The starting design is a 113-residue nanobody, modelled against a Rieske-like [2Fe-2S] domain-containing protein from Ferrimonas balearica. It sits across several strands and the loops beside them.

Target: MPWIPLPPADLPSLPNHLQLSQTFPDLLLYQDPYSHRLYAMHNRNPLNLAEALMDGVVVHLGEHPVLAIADAHFALATGDCLELPAMALPVVPTRRWQQQMEIYLPSH

Starting design: DVQLQASGGGSVQAGGSLRLSCVASQNLSNFPAMGWYRQVPGSQRERVALIYGDLIYYAGSVEGRFTISRDNAKNSIYLQMNNLKPEDSAVYYCRAAEDDEYWGQGTQVTVSS

Computed backbone of the complex, before any changes:
Amino acid sequence: MPWIPLPPADLPSLPNHLQLSQTFPDLLLYQDPYSHRLYAMHNRNPLNLAEALMDGVVVHLGEHPVLAIADAHFALATGDCLELPAMALPVVPTRRWQQQMEIYLPSH
Amino acid sequence: DVQLQASGGGSVQAGGSLRLSCVASQNLSNFPAMGWYRQVPGSQRERVALIYGDLIYYAGSVEGRFTISRDNAKNSIYLQMNNLKPEDSAVYYCRAAEDDEYWGQGTQVTVSS
Repeated sequence: MPWIPLPPADLPSLPNHLQLSQTFPDLLLYQDPYSHRLYAMHNRNPLNLAEALMDGVVVHLGEHPVLAIADAHFALATGDCLELPAMALPVVPTRRWQQQMEIYLPSH
Repeated sequence: DVQLQASGGGSVQAGGSLRLSCVASQNLSNFPAMGWYRQVPGSQRERVALIYGDLIYYAGSVEGRFTISRDNAKNSIYLQMNNLKPEDSAVYYCRAAEDDEYWGQGTQVTVSS
């Protein structure tokens, strides 16, 4: 089954930063403090390997969170880079199922 | 499964206008990102316009001439293209995205001088 329950201890709490999952290697998580939506992505910076995605700051442009890093802005919902159309975060789908957060990891 | 149907292309003289339409098979509120891309044969597809939530971005080459818009009641996005130039000739594709992305089949725009 490609949908996997996220343990409650992995739920991120930082309001402006990504957090590394304690359970899943290379998984970064962010929970929007306003909408309560969970966002997930693989921990791979599409711009520069020297600057980690965890160094970025999550800000809201309008109603939607973006990751601000290295003068670029990445939409957390889709991974799109607003400045550089060829770049994208490797987003991981999430859902709420029966009051539980799940992530989509088809190889797990 | 999500389907996007693009339409509104055609031939027009330089300086003219066209309005592209893209109808989604699902409610547009499901897609935080929507946009228009274009491709000339032999080149990579380039982003022309992006809506992300309430934010709108344009490629520099079309800013001030093109306007992207959304009509949630009709499950549609549009691209109003004014003051068209021969270099705007391309196949235009609409995109709607959340975790997955979906593309329209394309609509040809041809601008003659």

Numbering runs sequentially along each chain, without an antibody scheme. Every structure and outcome here comes from computation, with nothing measured at the bench.

In the binder's CDR1 loop, Pro32 and Ala33 rest on target Ala77 and Thr78. In CDR2, Tyr52 lies against target His64, Val66, Ala75 and Ala77 and hydrogen-bonds to the backbone of Pro65 and Ala77, while Leu55 meets target Leu61 and Tyr57 meets target Leu82. In CDR3, Arg95 and Asp99 form salt bridges with target Asp80 and Arg37. Framework Arg47 hydrogen-bonds to the backbone of target Cys81 and Leu82.

This design is the first running best, and each round mutates the running best of the moment.

Would changing Ala33 to Arg make the binder better?

Prediction: Probably not; it looks worse. Alanine sits against target Thr78, and with arginine the binder has no reliable placement. A long, charged side chain may not fit there.

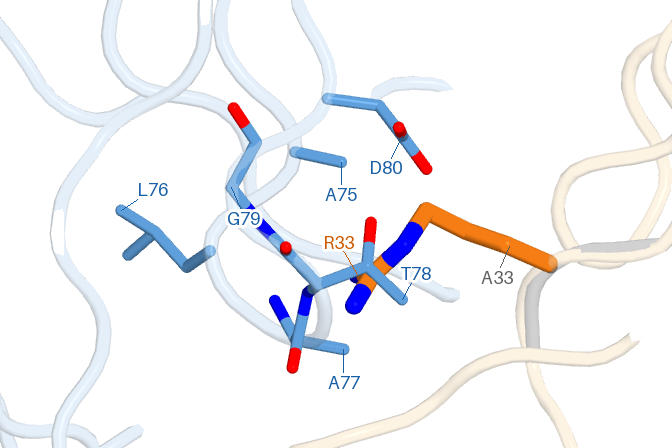
Ala33 to Arg, overlaid on the earlier pose near target Thr78 and Asp80, with the old side chain gray, the new one orange and target residues blue. Here and below, any dashes link polar atoms that lie close in one sampled model; the text counts only contacts that most of the models share.

Is the variant with Tyr52 to Ser, Leu55 to Phe and Asp99 to Thr an improvement over the running best?

Prediction: No, it's a step backward. The pose becomes uncertain. Serine gives up the broadly contacting ring and threonine the charge that pairs with target Arg37, while phenylalanine adds bulk by target Leu61. Any of them could be responsible.

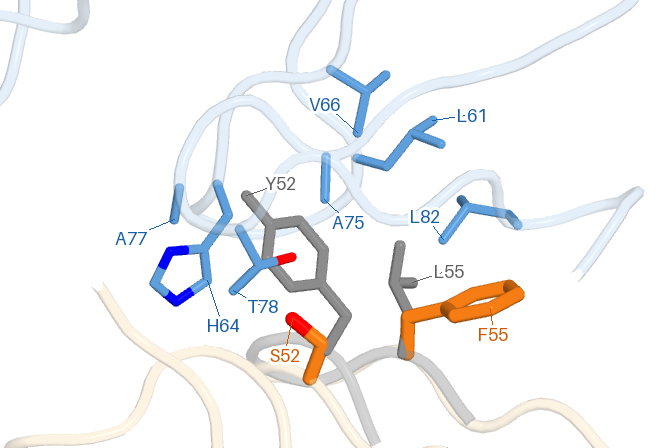
Tyr52 to Ser and Leu55 to Phe, overlaid on the earlier pose by target Leu61, His64 and Val66.

Are Leu50 to Ala, Gly53 to Tyr and Glu98 to Gln expected to increase affinity?

Prediction: No; a decrease is expected. The original residues only graze the target, near its Leu82, His64 and Arg37 respectively, yet no dependable pose emerges. Such light contacts leave the loss unexplained.

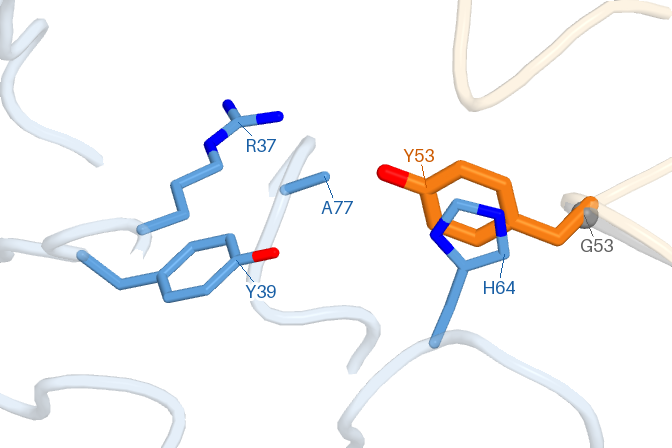
Gly53 to Tyr, overlaid on the earlier pose with target Arg37, Tyr39, His64 and Ala77.

Any binding penalty from Pro32 to Tyr, Tyr52 to Ile and Arg95 to His?

Prediction: Yes, a penalty. The binder's position is left in doubt. Histidine, shorter and mostly neutral, is a poor substitute opposite target Asp80, but both residues touching target Ala77 change too.

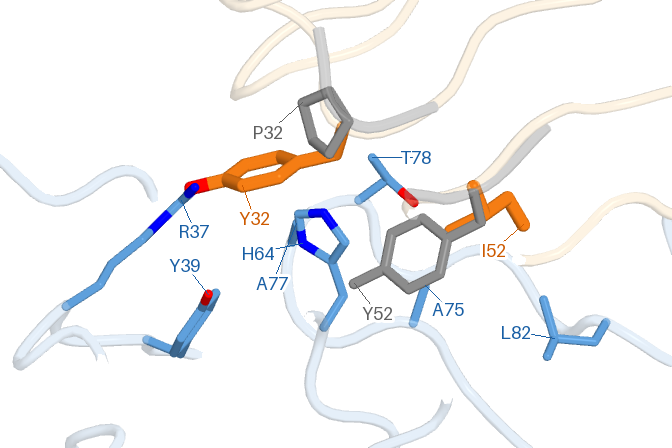
Tyr52 to Ile and Pro32 to Tyr, overlaid on the earlier pose near target His64 and Ala77.

Would Tyr52 to Val alone make the binder better?

Prediction: Probably not; it looks worse, with no convincing pose. Valine is hydrophobic but presumably too short to span target His64, Val66 and Ala75 as the ring does.

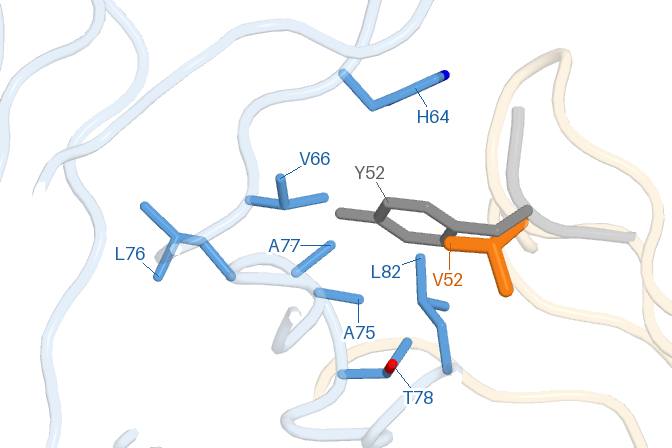
Tyr52 to Val, overlaid on the earlier pose among target His64, Val66 and Ala75.

Do Ala33 to Trp, Tyr57 to Arg and Ala97 to Ser improve on the running best?

Prediction: No, they're a step backward, and the docking is unresolved. Both alanines lie by target Thr78, where tryptophan may crowd, and arginine replaces a ring resting on target Leu82. Their effects cannot be separated.

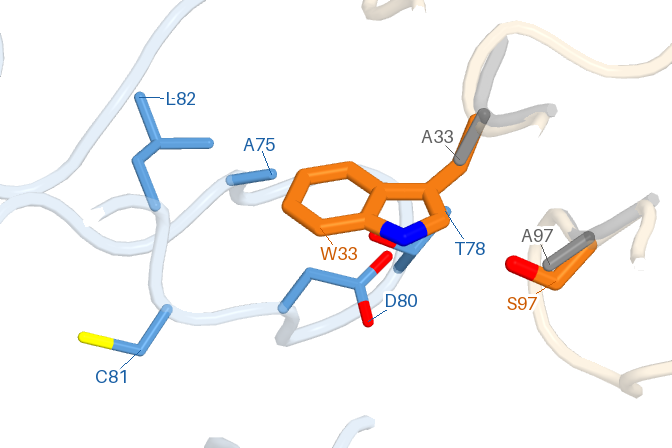
Ala33 to Trp and Ala97 to Ser, overlaid on the earlier pose near target Thr78 and Asp80.

Are Gly53 to Ala and Arg95 to Ser expected to increase affinity?

Prediction: No; a decrease is expected. No clear binding position appears. Alanine adds just a methyl near target His64, so losing the salt bridge to target Asp80 is the likelier, though untested, cause.

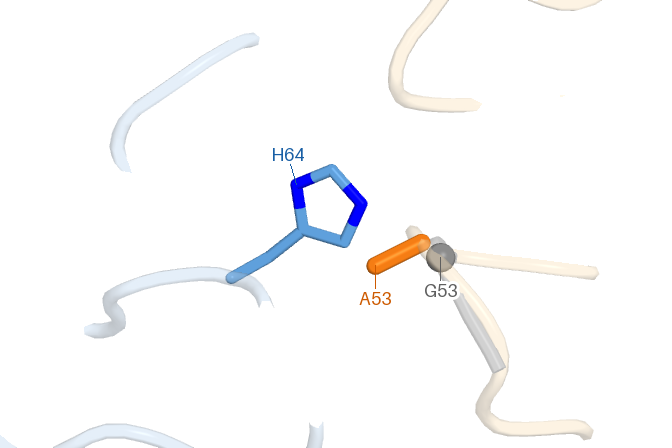
Gly53 to Ala, overlaid on the earlier pose beside target His64.

Any binding penalty from Pro32 to Met, Tyr52 to Lys and Ala97 to Tyr?

Prediction: Yes, a penalty, with the pose unsettled. Lysine brings charge to the mostly nonpolar patch around target Val66, while the other mutations add bulk near target Ala77 and Thr78. Each may contribute.

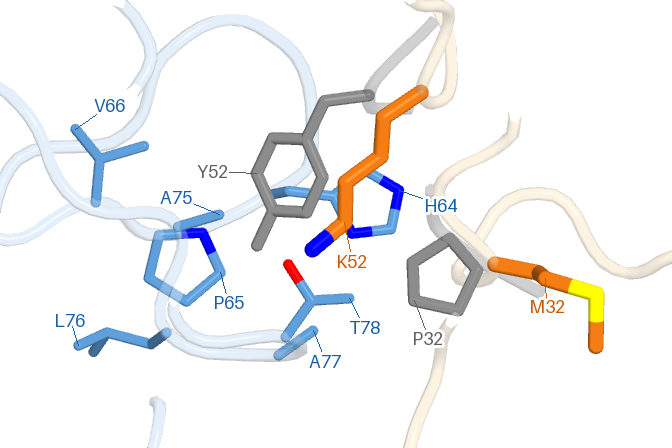
Tyr52 to Lys and Pro32 to Met, overlaid on the earlier pose by target His64, Val66 and Ala77.

Would Ala97 to Asn make the binder better?

Prediction: Probably not; it looks worse. Alanine only brushes target Thr78, yet with asparagine the binder cannot be placed reliably. The spot may lack room for anything larger.

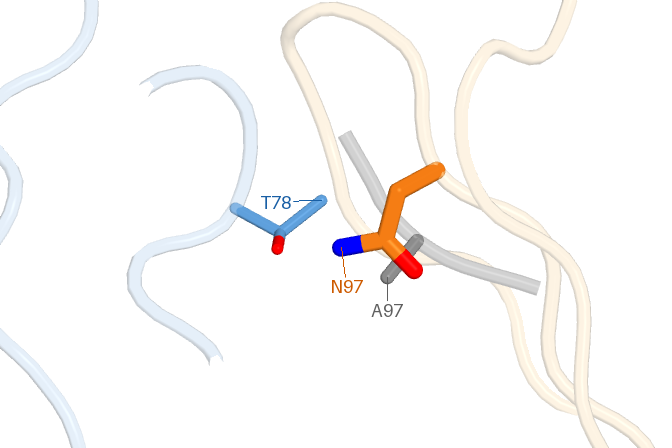
Ala97 to Asn beside target Thr78.

Is the Gly53 to Val variant an improvement over the running best?

Prediction: Yes, a large improvement. Glycine hardly reaches target His64, whereas valine packs against it. The binder's neighboring Leu50, Tyr52 and Tyr57 also gain contact with target Leu82, Leu61 and Glu83 respectively. A compact hydrophobic group seems to fill a gap and seat CDR2 better. Val53 carries forward.

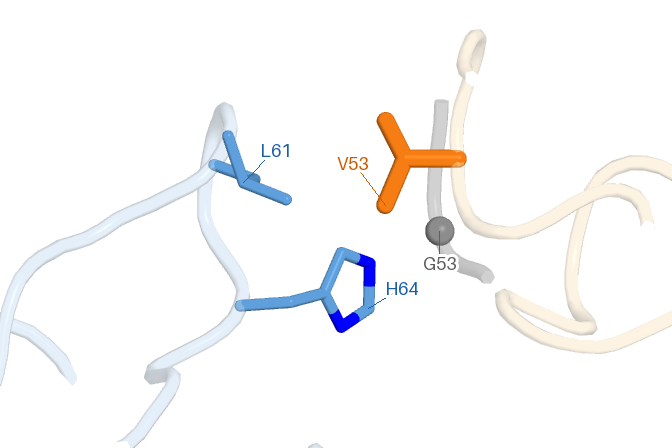
Gly53 to Val with target Leu61 and His64.

Are Leu50 to Val, Val53 to Tyr and Glu98 to Tyr expected to increase affinity?

Prediction: No; little change is expected. The binder adopts a different pose, however. Position 50 moves from target Leu82 to Thr23, and position 53 loses steady contact. Position 98 trades a salt bridge with target Arg37 for packing on Pro7 and Pro8 and hydrogen bonds to Ala9 and Gln100. That says little about the original site, and the running best stays.

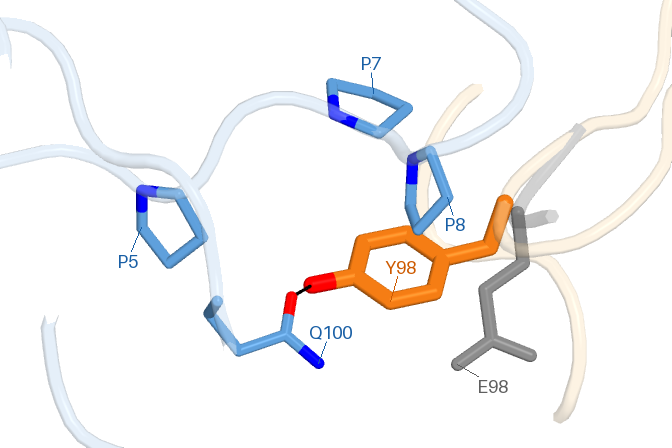
Glu98 to Tyr near target Pro7, Pro8 and Gln100, with the old binder overlaid on the new pose.

Any binding penalty from Tyr52 to His?

Prediction: Yes, a large one. Tyrosine now nestles among target Leu61, His64, Ala75 and Leu82, and histidine yields no trustworthy pose. Its smaller, more polar ring probably suits these largely hydrophobic surroundings poorly.

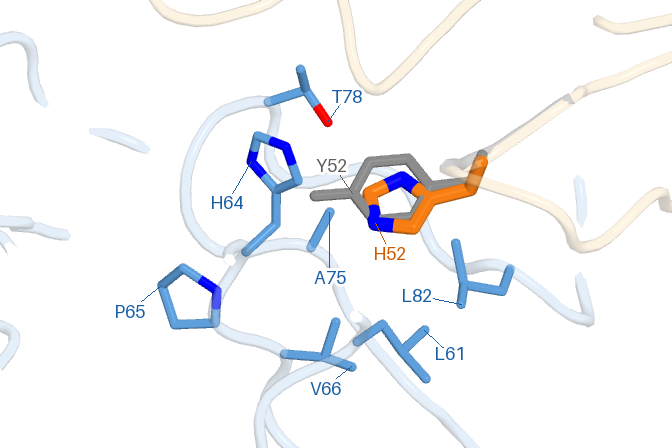
Tyr52 to His among target Leu61, His64, Ala75 and Leu82.

Would Tyr52 to Phe with Glu98 to Asp make the binder better?

Prediction: Probably, yes. Phenylalanine keeps tyrosine's packing partners and adds target Val66. The shorter aspartate loses the salt bridge to target Arg37 and only skims Ala77 and Thr78. The nonpolar ring is a plausible source of the gain, but it is not tested alone. Both mutations carry forward.

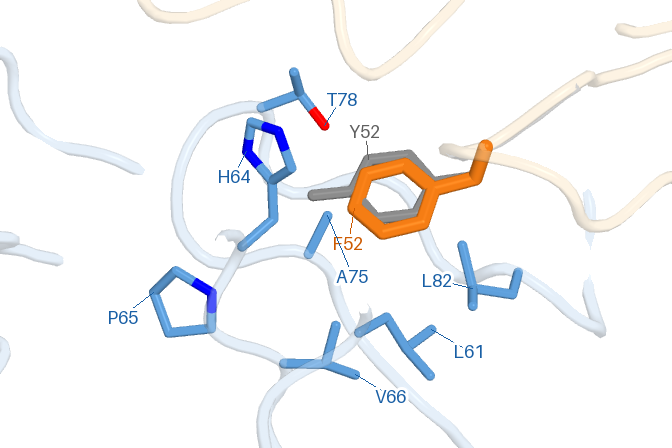
Tyr52 to Phe among target Leu61, His64, Val66, Ala75 and Leu82.

Is the Tyr57 to Trp variant an improvement over the running best?

Prediction: No, it's on par. The larger ring exchanges target Leu82 and Glu83 for Pro85, and the binder's Asp99 loses its salt bridge to target Arg37. Gains and losses may cancel, and Tyr57 stays.

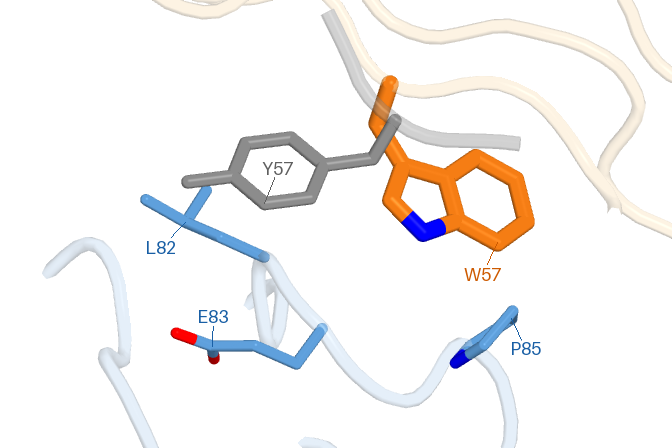
Tyr57 to Trp by target Leu82, Glu83 and Pro85.

Is Leu55 to Arg expected to increase affinity?

Prediction: Yes, an increase is expected. Both side chains lie against target Leu61, so the contacts do not explain it. Arginine may pack with its nonpolar stem while leaving its charge in water. Arg55 joins the running best.

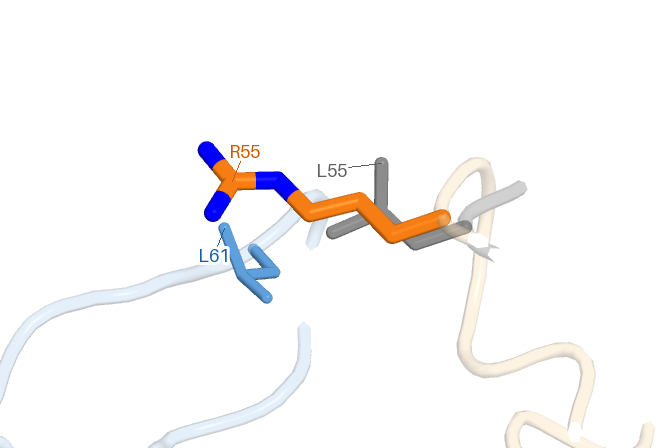
Leu55 to Arg against target Leu61.

Any binding penalty from Ile56 to Pro?

Prediction: None, and no bonus either. Neither residue makes steady contact with the target, though the binder's Arg55 slips off target Leu61. Ile56 stays.

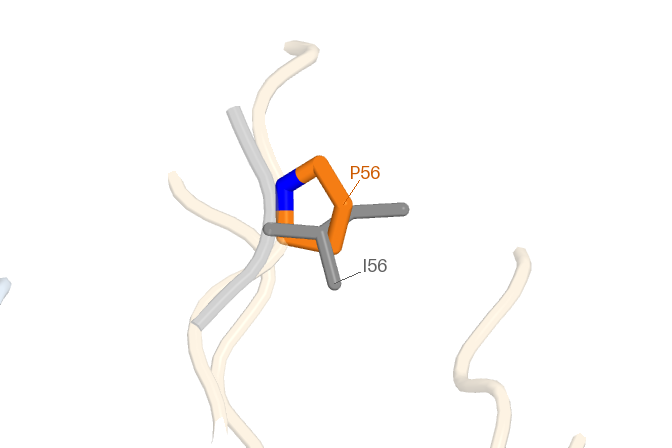
Ile56 to Pro, with no target residue near enough to draw.

Would Asn30 to Ile, Met34 to Thr and Asp99 to Ile make the binder better?

Prediction: Probably, yes. Positions 30 and 34 have no steady target contact before or after. Position 99 swaps its salt bridge with target Arg37 for nonpolar packing on Ala77 and Pro93. That may drive the gain, but the CDR1 mutations could act through loop shape. All three carry forward.

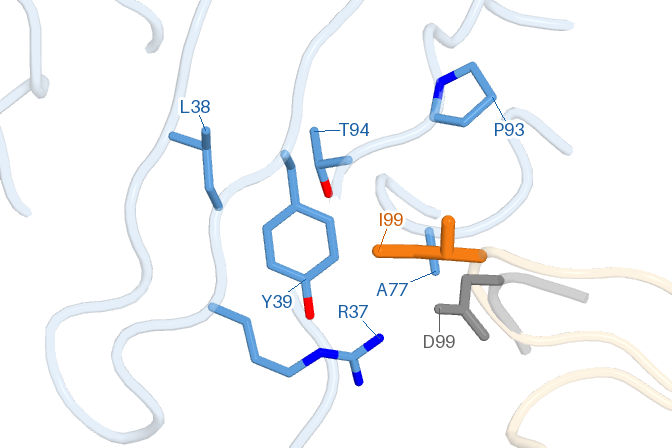
Asp99 to Ile near target Arg37, Ala77 and Pro93.

Do Leu50 to Gly, Ala97 to Ile and Ile99 to Pro improve on the running best?

Prediction: No, they're a large step backward, leaving no credible pose. Glycine removes the side chain touching target Leu82, isoleucine adds bulk near target Thr78, and proline constrains the backbone by target Ala77 and Pro93. No single culprit can be named.

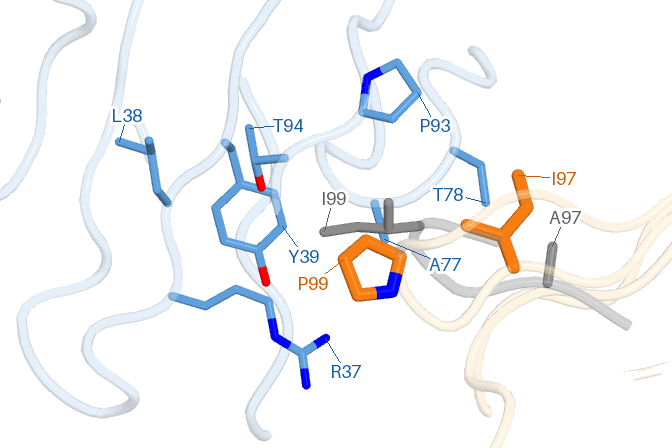
Ile99 to Pro and Ala97 to Ile near target Ala77, Thr78 and Pro93.

The best design overall carries Asn30 to Ile, Met34 to Thr, Tyr52 to Phe, Gly53 to Val, Leu55 to Arg, Glu98 to Asp and Asp99 to Ile. It is predicted to bind far better than the start, with a confidently modelled interface.

Final design: DVQLQASGGGSVQAGGSLRLSCVASQNLSIFPATGWYRQVPGSQRERVALIFVDRIYYAGSVEGRFTISRDNAKNSIYLQMNNLKPEDSAVYYCRAADIDEYWGQGTQVTVSS

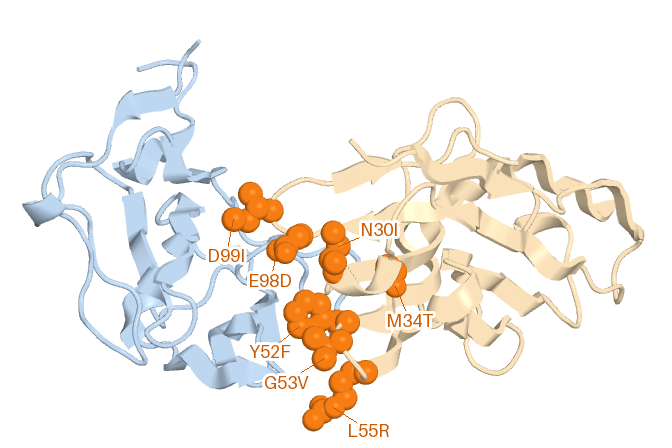
The whole final complex, with the target pale blue, the binder pale orange and side chains that differ from the start as orange spheres.

What does this target want from a binder?

The predictions favor a hydrophobic CDR2 face over target Leu61, His64, Val66, Ala75 and Leu82. That means a six-membered aromatic ring at binder position 52 and a compact valine at 53, the clearest single gain. Leu50 and Tyr57 cover target Leu82, Arg55 lies along target Leu61, and Pro32 now meets target His64.

Around that core, the favored design keeps Arg47 on the target backbone and Arg95 paired with target Asp80. Binder Asp98 ends up bridging to target Arg37, while nonpolar Ile99 rests on target Ala77 and Pro93.

The predictions discourage small or charged side chains, or histidine, at 52, and anything larger than alanine at 33 or 97. Replacing Arg95 also looks risky, although it is only tried alongside other mutations.